# Minibinder replacements against a methylated-DNA--protein-cysteine methyltransferase

The target is methylated-DNA--protein-cysteine methyltransferase from Poribacteria bacterium.

Target sequence: MQVIGESSCISRLSFDDIPPLTTPEIPDVPILSNAYDILTRYFAGEKVDFYPVPLTLCGGTEFQIAVWNTIREIPYGETRTYKWVAEQIGKPKAVRAVGGAVGANPISILIPCHRVIGSNGKLGGYGGGIERKRLLLQLEGYPVETLK

Starting binder sequence: SDEEADELRELFIPAARVEIVEELRRQGKSDEEIRRELRRRADEIREDAEPMRPIIRRTLERRRNQ

Predicted complex (target, then binder):
Amino acid sequence: MQVIGESSCISRLSFDDIPPLTTPEIPDVPILSNAYDILTRYFAGEKVDFYPVPLTLCGGTEFQIAVWNTIREIPYGETRTYKWVAEQIGKPKAVRAVGGAVGANPISILIPCHRVIGSNGKLGGYGGGIERKRLLLQLEGYPVETLK
Amino acid sequence: SDEEADELRELFIPAARVEIVEELRRQGKSDEEIRRELRRRADEIREDAEPMRPIIRRTLERRRNQ
């Protein structure tokens, strides 16, 4: 995943098109300050749900957005396969394309692409960040020693 | 180790930038104004990320000991 730096596209799309986190989950205003708190708790090893944090999925194709939204559903400390993601979006033969979308993840942790691994137990490709992927899984308590 | 903690600490910065952008957009700021403000706050954001290093290090150590 690349860290989103200064994409101006994010500013225009994210805040016009994303509904408040009130639908039907929670009131939204404290969420901006809560992102700092939520990330701090995540780094401290708490099981946190990032779904309430508003995200801008700038420049994403319909396919990429479907992949990223599916990935956001993977629970803390668990993993799913690229094949599982392809199946969830109704495109079971698009496993390689799902890998491309995972690699295009616009924001680590908040879209937990590190929770997607290969069916063979390998971490899979991840734009120079395979060590970060392993560390994130380890931070979450996943048994990384079982990975190949 | 501190190197591993730093690898993860850097991931805090983009999330902090998302919050700032949302705040400024709600205030009606233009894209240029937002970019200028992010540049102006860059040191502050990095300072906000520094406390994450010992937190991450401690958590990784805890996971490895269990």
């Amino acid at each position: 995943m690349q860290v989103i730096g200064e994409s101006s596209c994010i500013s225009r799309l994210s805040f016009d098109d994303i509904p408040p986190l009130t639908t039907p989950e929670i009131p939204d205003v404290p969420i901006l300050s809560n992102a700092y708190d939520i990330l701090t708790r995540y780094f401290a090893g708490e099981k946190v749900d990032f779904y309430p944090v508003p995200l801008t999925l700038c420049g994403g194709t319909e396919f990429q957005i479907a992949v990223w939204n599916t990935i956001r559903e993977i629970p803390y400390g668990e993993t799913r396969t690229y094949k599982w993601v392809a199946e969830q979006i109704g495109k079971p033969k698009a496993v390689r394309a799902v890998g491309g979308a995972v690699g295009a993840n616009p924001i680590s942790i908040l879209i937990p692409c590190h929770r997607v691994i290969g069916s063979n137990g390998k971490l899979g490709g991840y734009g120079g960040g395979i060590e970060r992927k392993r560390l994130l899984l380890q931070l979450e308590g996943y048994p990384v020693e079982t990975l190949k | 180790s501190d190197e591993e903690a730093d690898e993860l600490r850097e991931l805090f910065i983009p999330a902090a930038r998302v919050e700032i952008v949302e705040e400024l957009r709600r205030q009606g700021k233009s894209d240029e104004e937002i970019r200028r403000e992010l540049r102006r706050r860059a040191d502050e954001i990095r300072e906000d990320a520094e406390p994450m290093r010992p937190i991450i290090r401690r958590t990784l150590e805890r996971r490895r000991n269990q």

Nothing here is measured: all structures and binding outcomes are computed predictions.

## 1. R25M+I55W

Binder R25, on helix 1, grazes target S11; binder I55, on helix 2, rests on target F43 and A44. Predicted binding for R25M+I55W versus the parent sequence: much weaker. The pose shifts, with M25 on target T56 and W55 on target T40 and A44. The indole may be too bulky to preserve the contact with target F43. Neither replacement is kept.

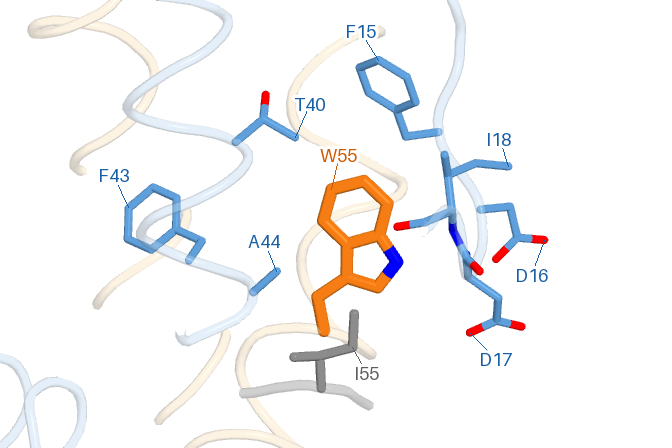
I55W near target T40, F43 and A44, with the old side chain gray, the new one orange and target residues blue. Each close-up shows one of several predicted models, with close polar atoms joined by dashes; the text counts only contacts that most of the models share.

## 2. F12A+E37R+D48G+M52V

Binder F12 lies against target Y36, L39 and F43, D48 hydrogen-bonds to target Y36, and M52 covers target T40 and F43. Binder E37 has no steady partner. The predicted change in binding is a large decrease, so the parent sequence stands. The mutant cannot be placed reliably, plausibly because three side chains shrink over one largely hydrophobic patch.

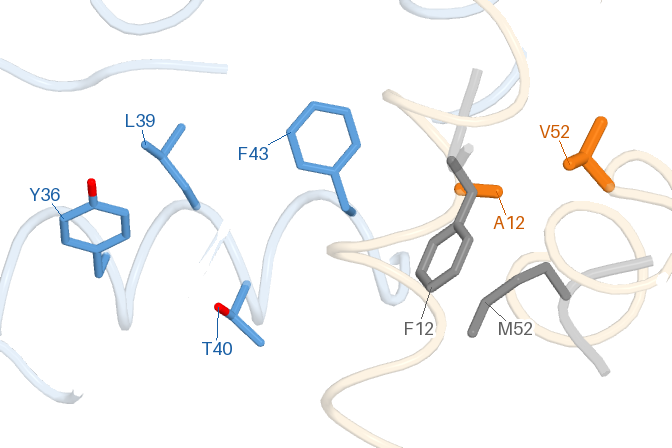
F12A and M52V with target Y36, L39, T40 and F43.

## 3. D31E+T59L

Binder D31 brushes target S8, while binder T59 hydrogen-bonds to the backbone of target F43 and A44. The modelled effect on binding, judged against the parent sequence, is a large reduction. No dependable pose emerges, and the pair is dropped. Leucine lacks threonine's hydroxyl, which probably matters more than lengthening a peripheral acid.

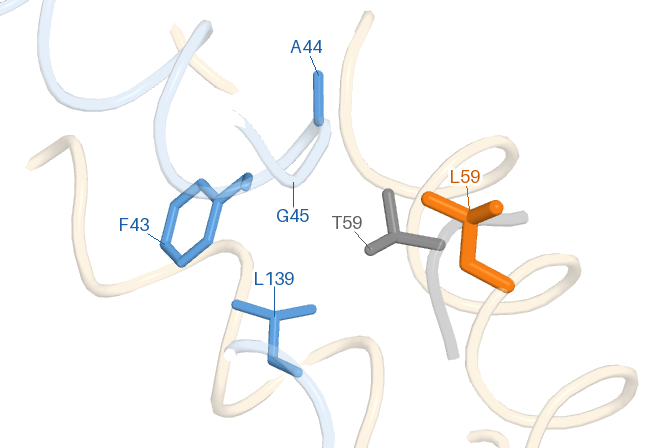
T59L laid onto the parent pose, beside target F43, A44, G45 and L139.

## 4. E7K+L8F

Binder E7 forms a salt bridge with target R132, and binder L8 meets target L135 and L136. For this mutant, predicted association is strongly disfavored relative to the parent sequence. In a different pose, K7 pairs with target E131 and F8 reaches target F15 and F43 as well. These contacts may come at the expense of the original fit. The parent sequence stays.

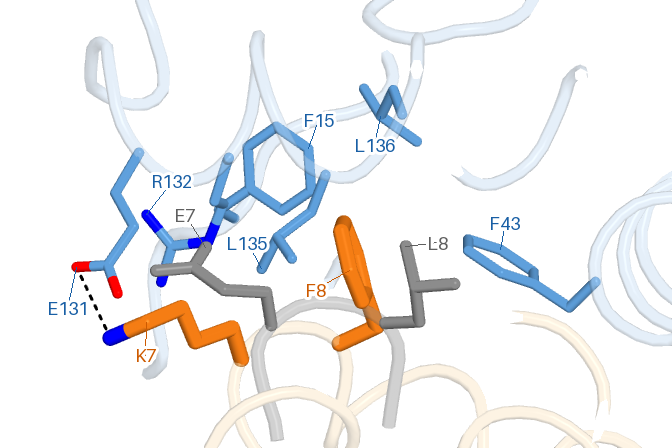
L8F and E7K near target F15, F43, E131 and R132, with the old binder laid onto the new pose.

## 5. E22Y+R25K

Binder E22 leans on target P54, and R25 skims target S11. Computed for E22Y+R25K: essentially unaltered binding. Y22 hydrogen-bonds to the backbone of target P27 and V29, and K25 to that of target L21. The shifted pose separates binder P14 from target I107, perhaps offsetting the gains. Neither is kept.

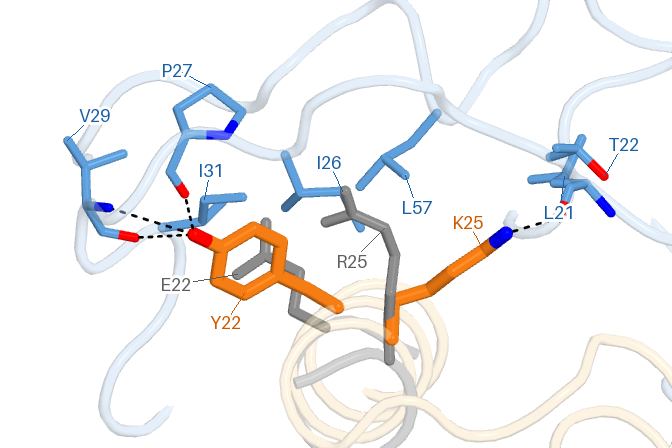
E22Y and R25K near target L21, I26, P27 and V29, with the old binder laid onto the new pose.

## 6. R17K+E22I

Binder R17 scarcely reaches target I4 and G5; E22 contacts target P54. This mutant is expected to bind on par with the parent sequence, which is retained. K17 moves to target P19 and I22 to target I26, suggesting that this region can exchange partners at little cost.

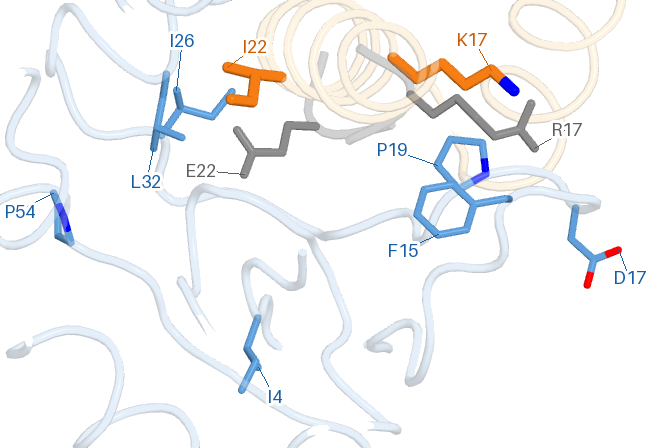
E22I and R17K with target I4, P19, I26 and P54.

## 7. D6S+E7M+D48L+M52L

Binder D6 has no steady contact, E7 pairs with target R132, D48 hydrogen-bonds to target Y36, and M52 covers target T40 and F43. Predicted binding versus the parent sequence: stronger.

S6 remains free, and M7 lies along target E131 and R132 without the salt bridge. L48 packs against target L32 and Y36, L52 keeps methionine's partners, and the shifted pose brings binder I20 onto target I31. Exchanging a carboxylate for leucine on a hydrophobic surface plausibly lowers the cost of shedding water, although no replacement is isolated. All four enter the parent sequence.

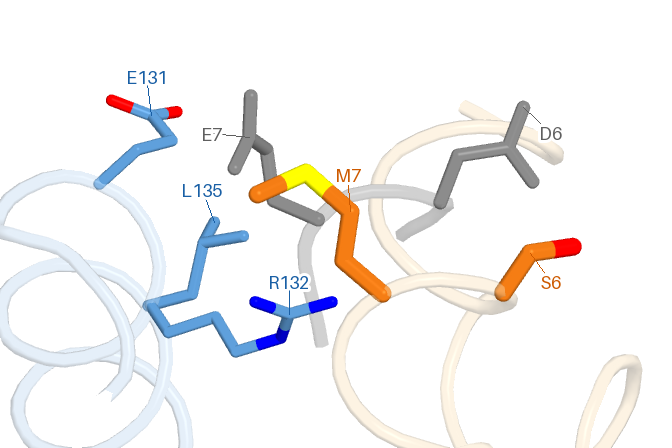
E7M and D6S with target E131, R132 and L135.

## 8. E10Y+P14V+R25L+E32I

Binder E10 now forms a salt bridge with target R132, P14 touches target I107, and R25 hydrogen-bonds to target S8. Binder E32 is free. The predicted change in binding is a decrease. Y10 meets target D17, V14 only grazes target I107 and S108, and L25 rests on target S8 and C9, while binder I32 stays free. The new packing may not repay the lost polar bonds. None is kept.

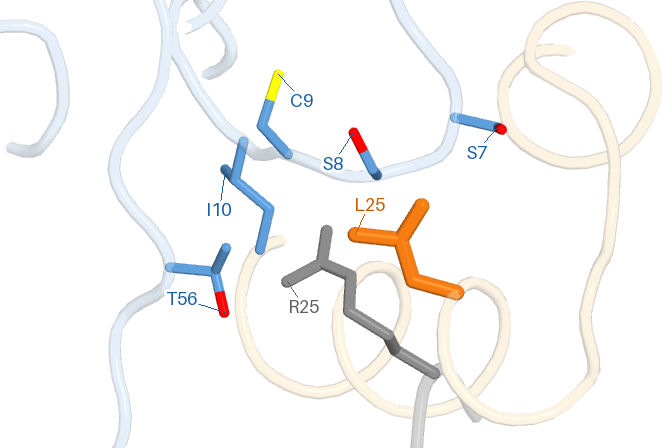
R25L with target S7, S8, C9 and I10.

## 9. F12A+E37R

Binder F12 sits on target Y36 and L39; binder E37 lacks a steady partner. The computed effect on binding, judged against the parent sequence, is a large reduction. The mutant has no trustworthy placement and is dropped. Losing the phenyl ring is the likelier cause, since alanine cannot fill the same space.

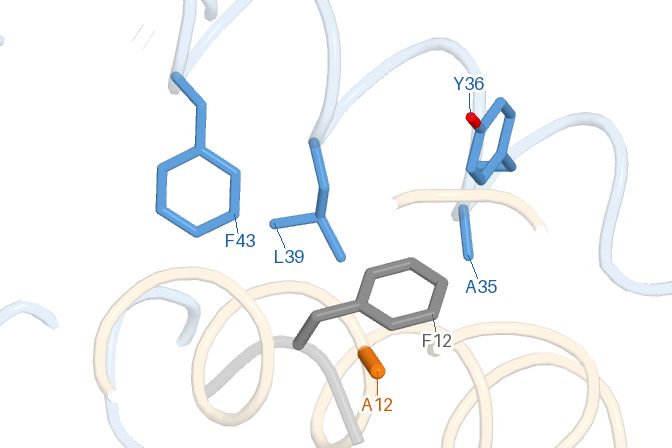
F12A laid onto the parent pose, beside target A35, Y36, L39 and F43.

## 10. I20Y+L60W

Binder I20 contacts target I31 and L32, and binder L60 contacts target L135, Q138 and L139. For this mutant, modelled association is heavily disfavored relative to the parent sequence. The pose is too uncertain to assign contacts. Either aromatic ring could crowd a site that fits a smaller aliphatic side chain. Both are discarded.

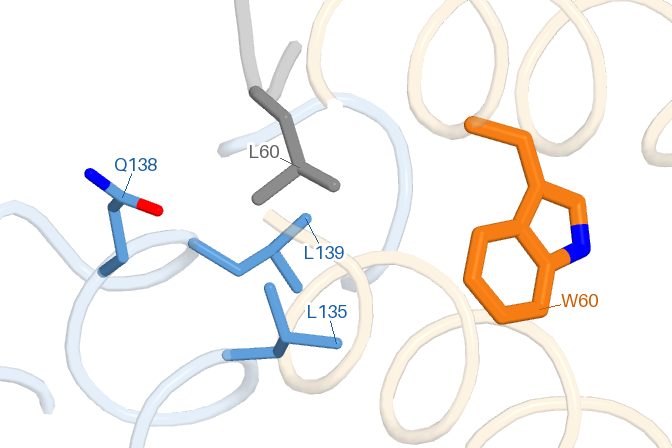
L60W laid onto the parent pose, beside target L135, Q138 and L139.

## 11. V21A+R39Y

Binder V21 touches target I10, and R39 skirts target I18 through L21. Computed for V21A+R39Y: weaker binding, so the parent sequence stays. A21 still meets target I10, Y39 finds no steady partner, and contacts rearrange near the start of helix 1. Alanine may bury less surface, but the contacts offer no clear explanation.

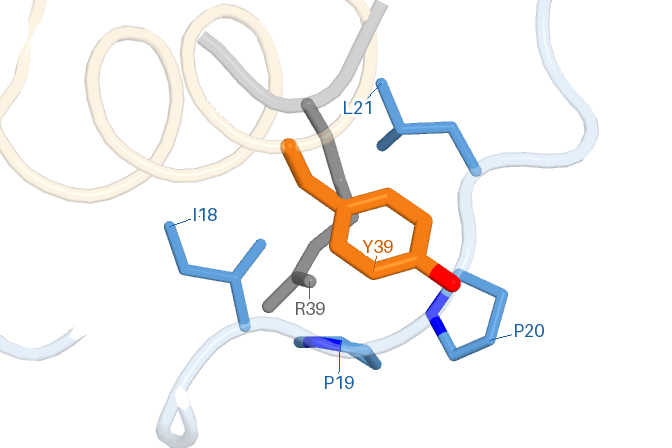
R39Y with target I18, P19, P20 and L21.

## 12. L8F+V21I

Binder L8 nestles against target R132, L135 and L136, and V21 against target I10. This mutant is expected to bind much more weakly than the parent sequence. I21 keeps its partner, but in the shifted pose F8 merely brushes target F43. Together with mutant 4, this suggests that a ring fits poorly at binder position 8. Neither is kept.

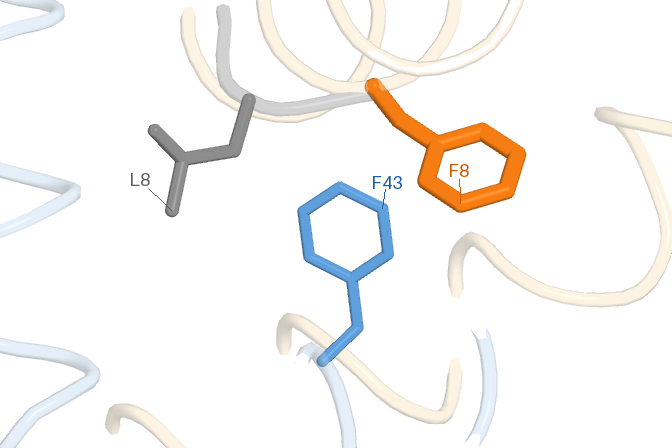
L8F near target F43, with the old binder laid onto the new pose.

## 13. A16F+E19L

Binder A16 hardly reaches target L32 and A35. Binder E19 touches target L32 and hydrogen-bonds to the backbone of target N34 and A35. Predicted binding for A16F+E19L versus the parent sequence: stronger.

F16 spans target L32, Y36 and L39, while L19 meets target A35 and L110. The pose shifts, and binder F12 regains target F43. The pair probably fills spare room and removes a charge from a nonpolar surface, though their shares cannot be separated. Both join the parent sequence.

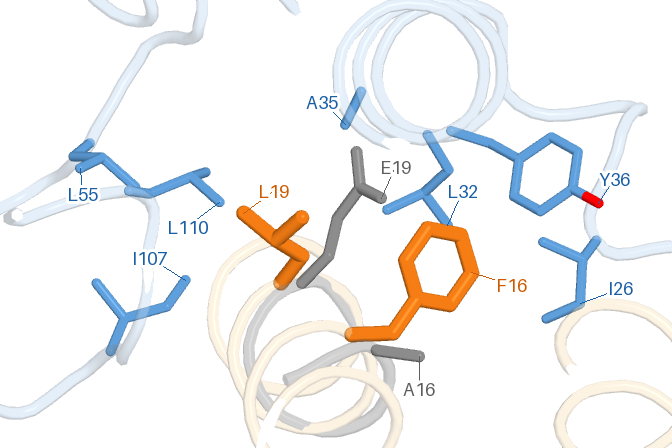
E19L and A16F near target L32, A35, Y36 and L110, with the old binder laid onto the new pose.

## 14. F16R+L19R+E23K+L52M

Binder F16 covers target L32, Y36 and L39, and L19 covers target A35 and L110. Binder E23 grazes target I31, and L52 meets target Y36 and F43. The predicted change in binding is a large decrease. No reliable pose remains, probably because two arginines would have to bury their charges against hydrophobic residues. The parent sequence stands.

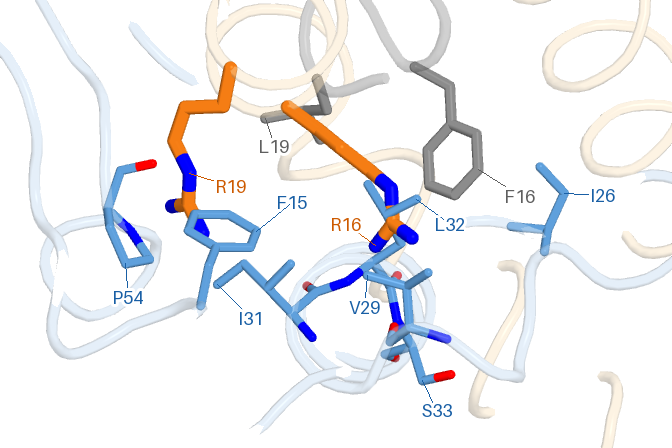
L19R and F16R laid onto the parent pose, beside target I26, V29, I31 and L32.

## 15. M7E+F16M+R26F+R62I

Binder M7 now touches target F43, F16 spans target L32, Y36 and L39, and R62 hydrogen-bonds to the backbone of target A44. Binder R26 is free. The modelled effect on binding, judged against the parent sequence, is roughly neutral.

E7 recovers its salt bridge with target R132, and M16 covers the ring's partners plus target A35. Binder F26 and I62 make no steady contact. Methionine seems an adequate hydrophobic substitute, although gains and losses may cancel. None is carried forward.

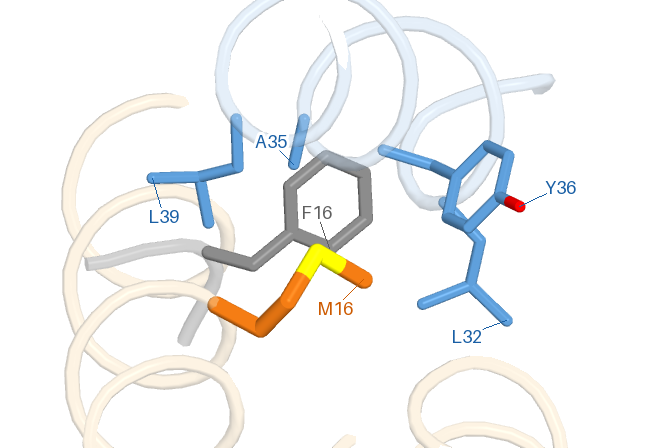
F16M near target L32, A35, Y36 and L39, with the old binder laid onto the new pose.

## 16. E37R+E44L

Binder E37 is unengaged, and E44 skims target P24, E25 and I26. For this mutant, predicted association is on par with the parent sequence, which stays. R37 gains a salt bridge with target D28 and L44 reaches target L32, with no evident net benefit. The tolerance of E37R here further implicates F12A in mutant 9.

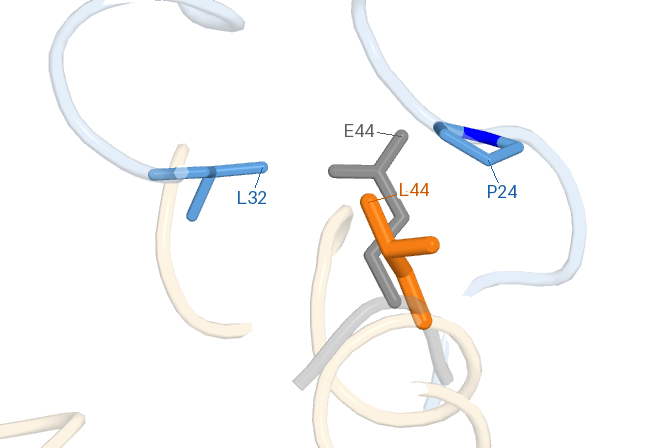
E44L near target P24 and L32, with the old binder laid onto the new pose.

## 17. E23F+E37P+L48R+L60F

Binder E37 is free, E23 brushes target I31, L48 lies on target Y36, and L60 on target Q138 and L139. Computed for this mutant: much weaker binding. Yet F23 gains packing around target I31, I38 and V53, R48 retains target Y36, and F60 adds target L135. Proline may distort helix 2, or charge may be costly at position 48; binder R63 also loses its hydrogen bond to target Y76. All are dropped.

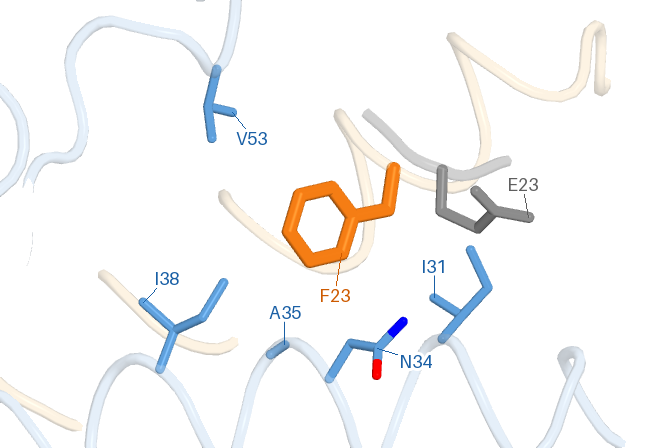
E23F near target I31, N34, A35, I38 and V53, with the old binder laid onto the new pose.

## 18. E23R+L60I

Binder E23 just reaches target I31, and L60 rests on target Q138 and L139. This mutant is expected to bind more weakly than the parent sequence. R23 settles on target I31, while I60 trades leucine's partners for target L135. Branching closer to the backbone may spoil that fit, though E23R could contribute. Neither is kept.

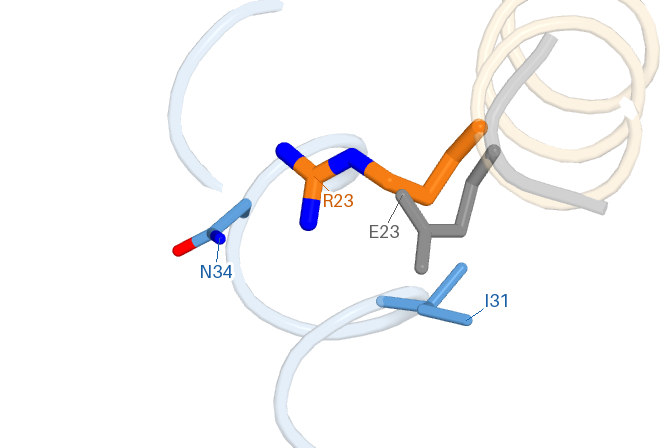
E23R near target I31 and N34, with the old binder laid onto the new pose.

## 19. E22R+E37K+L48V+R63K

Binder E37 is free, E22 hydrogen-bonds to the backbone of target T56, and L48 contacts target Y36. Binder R63 hydrogen-bonds to target Y76 and the backbone of target G45 and L139. Predicted binding versus the parent sequence: weaker.

R22 moves to target Y51 and P52, K37 grazes target D28, and V48 retains target Y36. K63 still packs but makes none of arginine's hydrogen bonds, a likely cost of losing the branched guanidinium group. The parent sequence is unchanged.

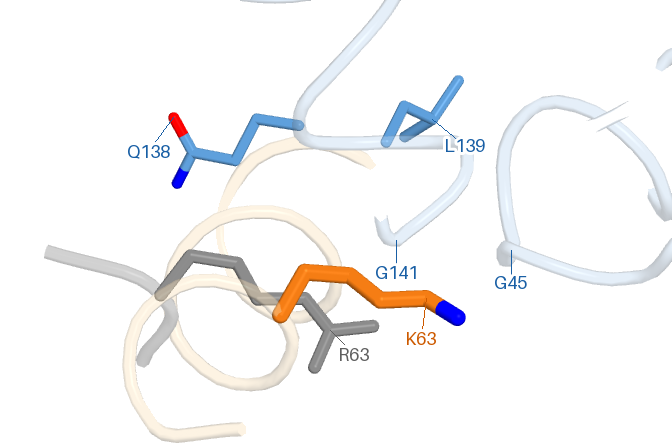
R63K near target G45, Q138, L139 and G141, with the old binder laid onto the new pose.

## The resulting design and what the target favors

The best design is mutant 13, carrying D6S+E7M+A16F+E19L+D48L+M52L. It is predicted to bind far better than the starting binder, with a confidently modelled interface.

Final binder sequence: SDEEASMLRELFIPAFRVLIVEELRRQGKSDEEIRRELRRRADEIRELAEPLRPIIRRTLERRRNQ

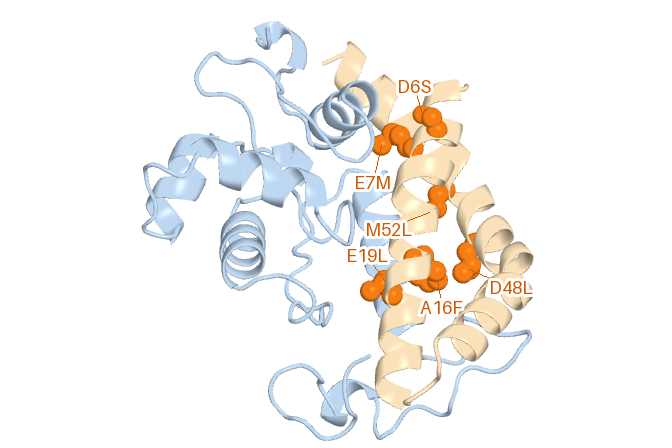
The whole final complex, with the target pale blue, the binder pale orange and side chains that differ from the start as orange spheres.

The predictions favor a continuous hydrophobic face over target L32, A35, Y36, L39, F43 and L110. On the binder, that means phenylalanine at 12, a large nonpolar residue such as phenylalanine or possibly methionine at 16, and leucines at 19, 48 and 52, flanked by I20, I55 and I56.

Beside this face, they favor keeping the hydroxyl of binder T59 for the backbone of target F43 and A44, and the guanidinium of binder R63 for target Y76 and the nearby backbone. Leucine appears to suit binder position 60, against target Q138 and L139. Binder positions 22, 37 and 44 accept some variety, but added contacts there bring no predicted gain.

The predictions disfavor mutants that shrink binder F12, put arginine at 16, 19 or 48, place aromatic rings at 8, 20, 55 or 60, or introduce proline at 37 in helix 2. Every mutant combines replacements, so each of these preferences for a single position remains an inference.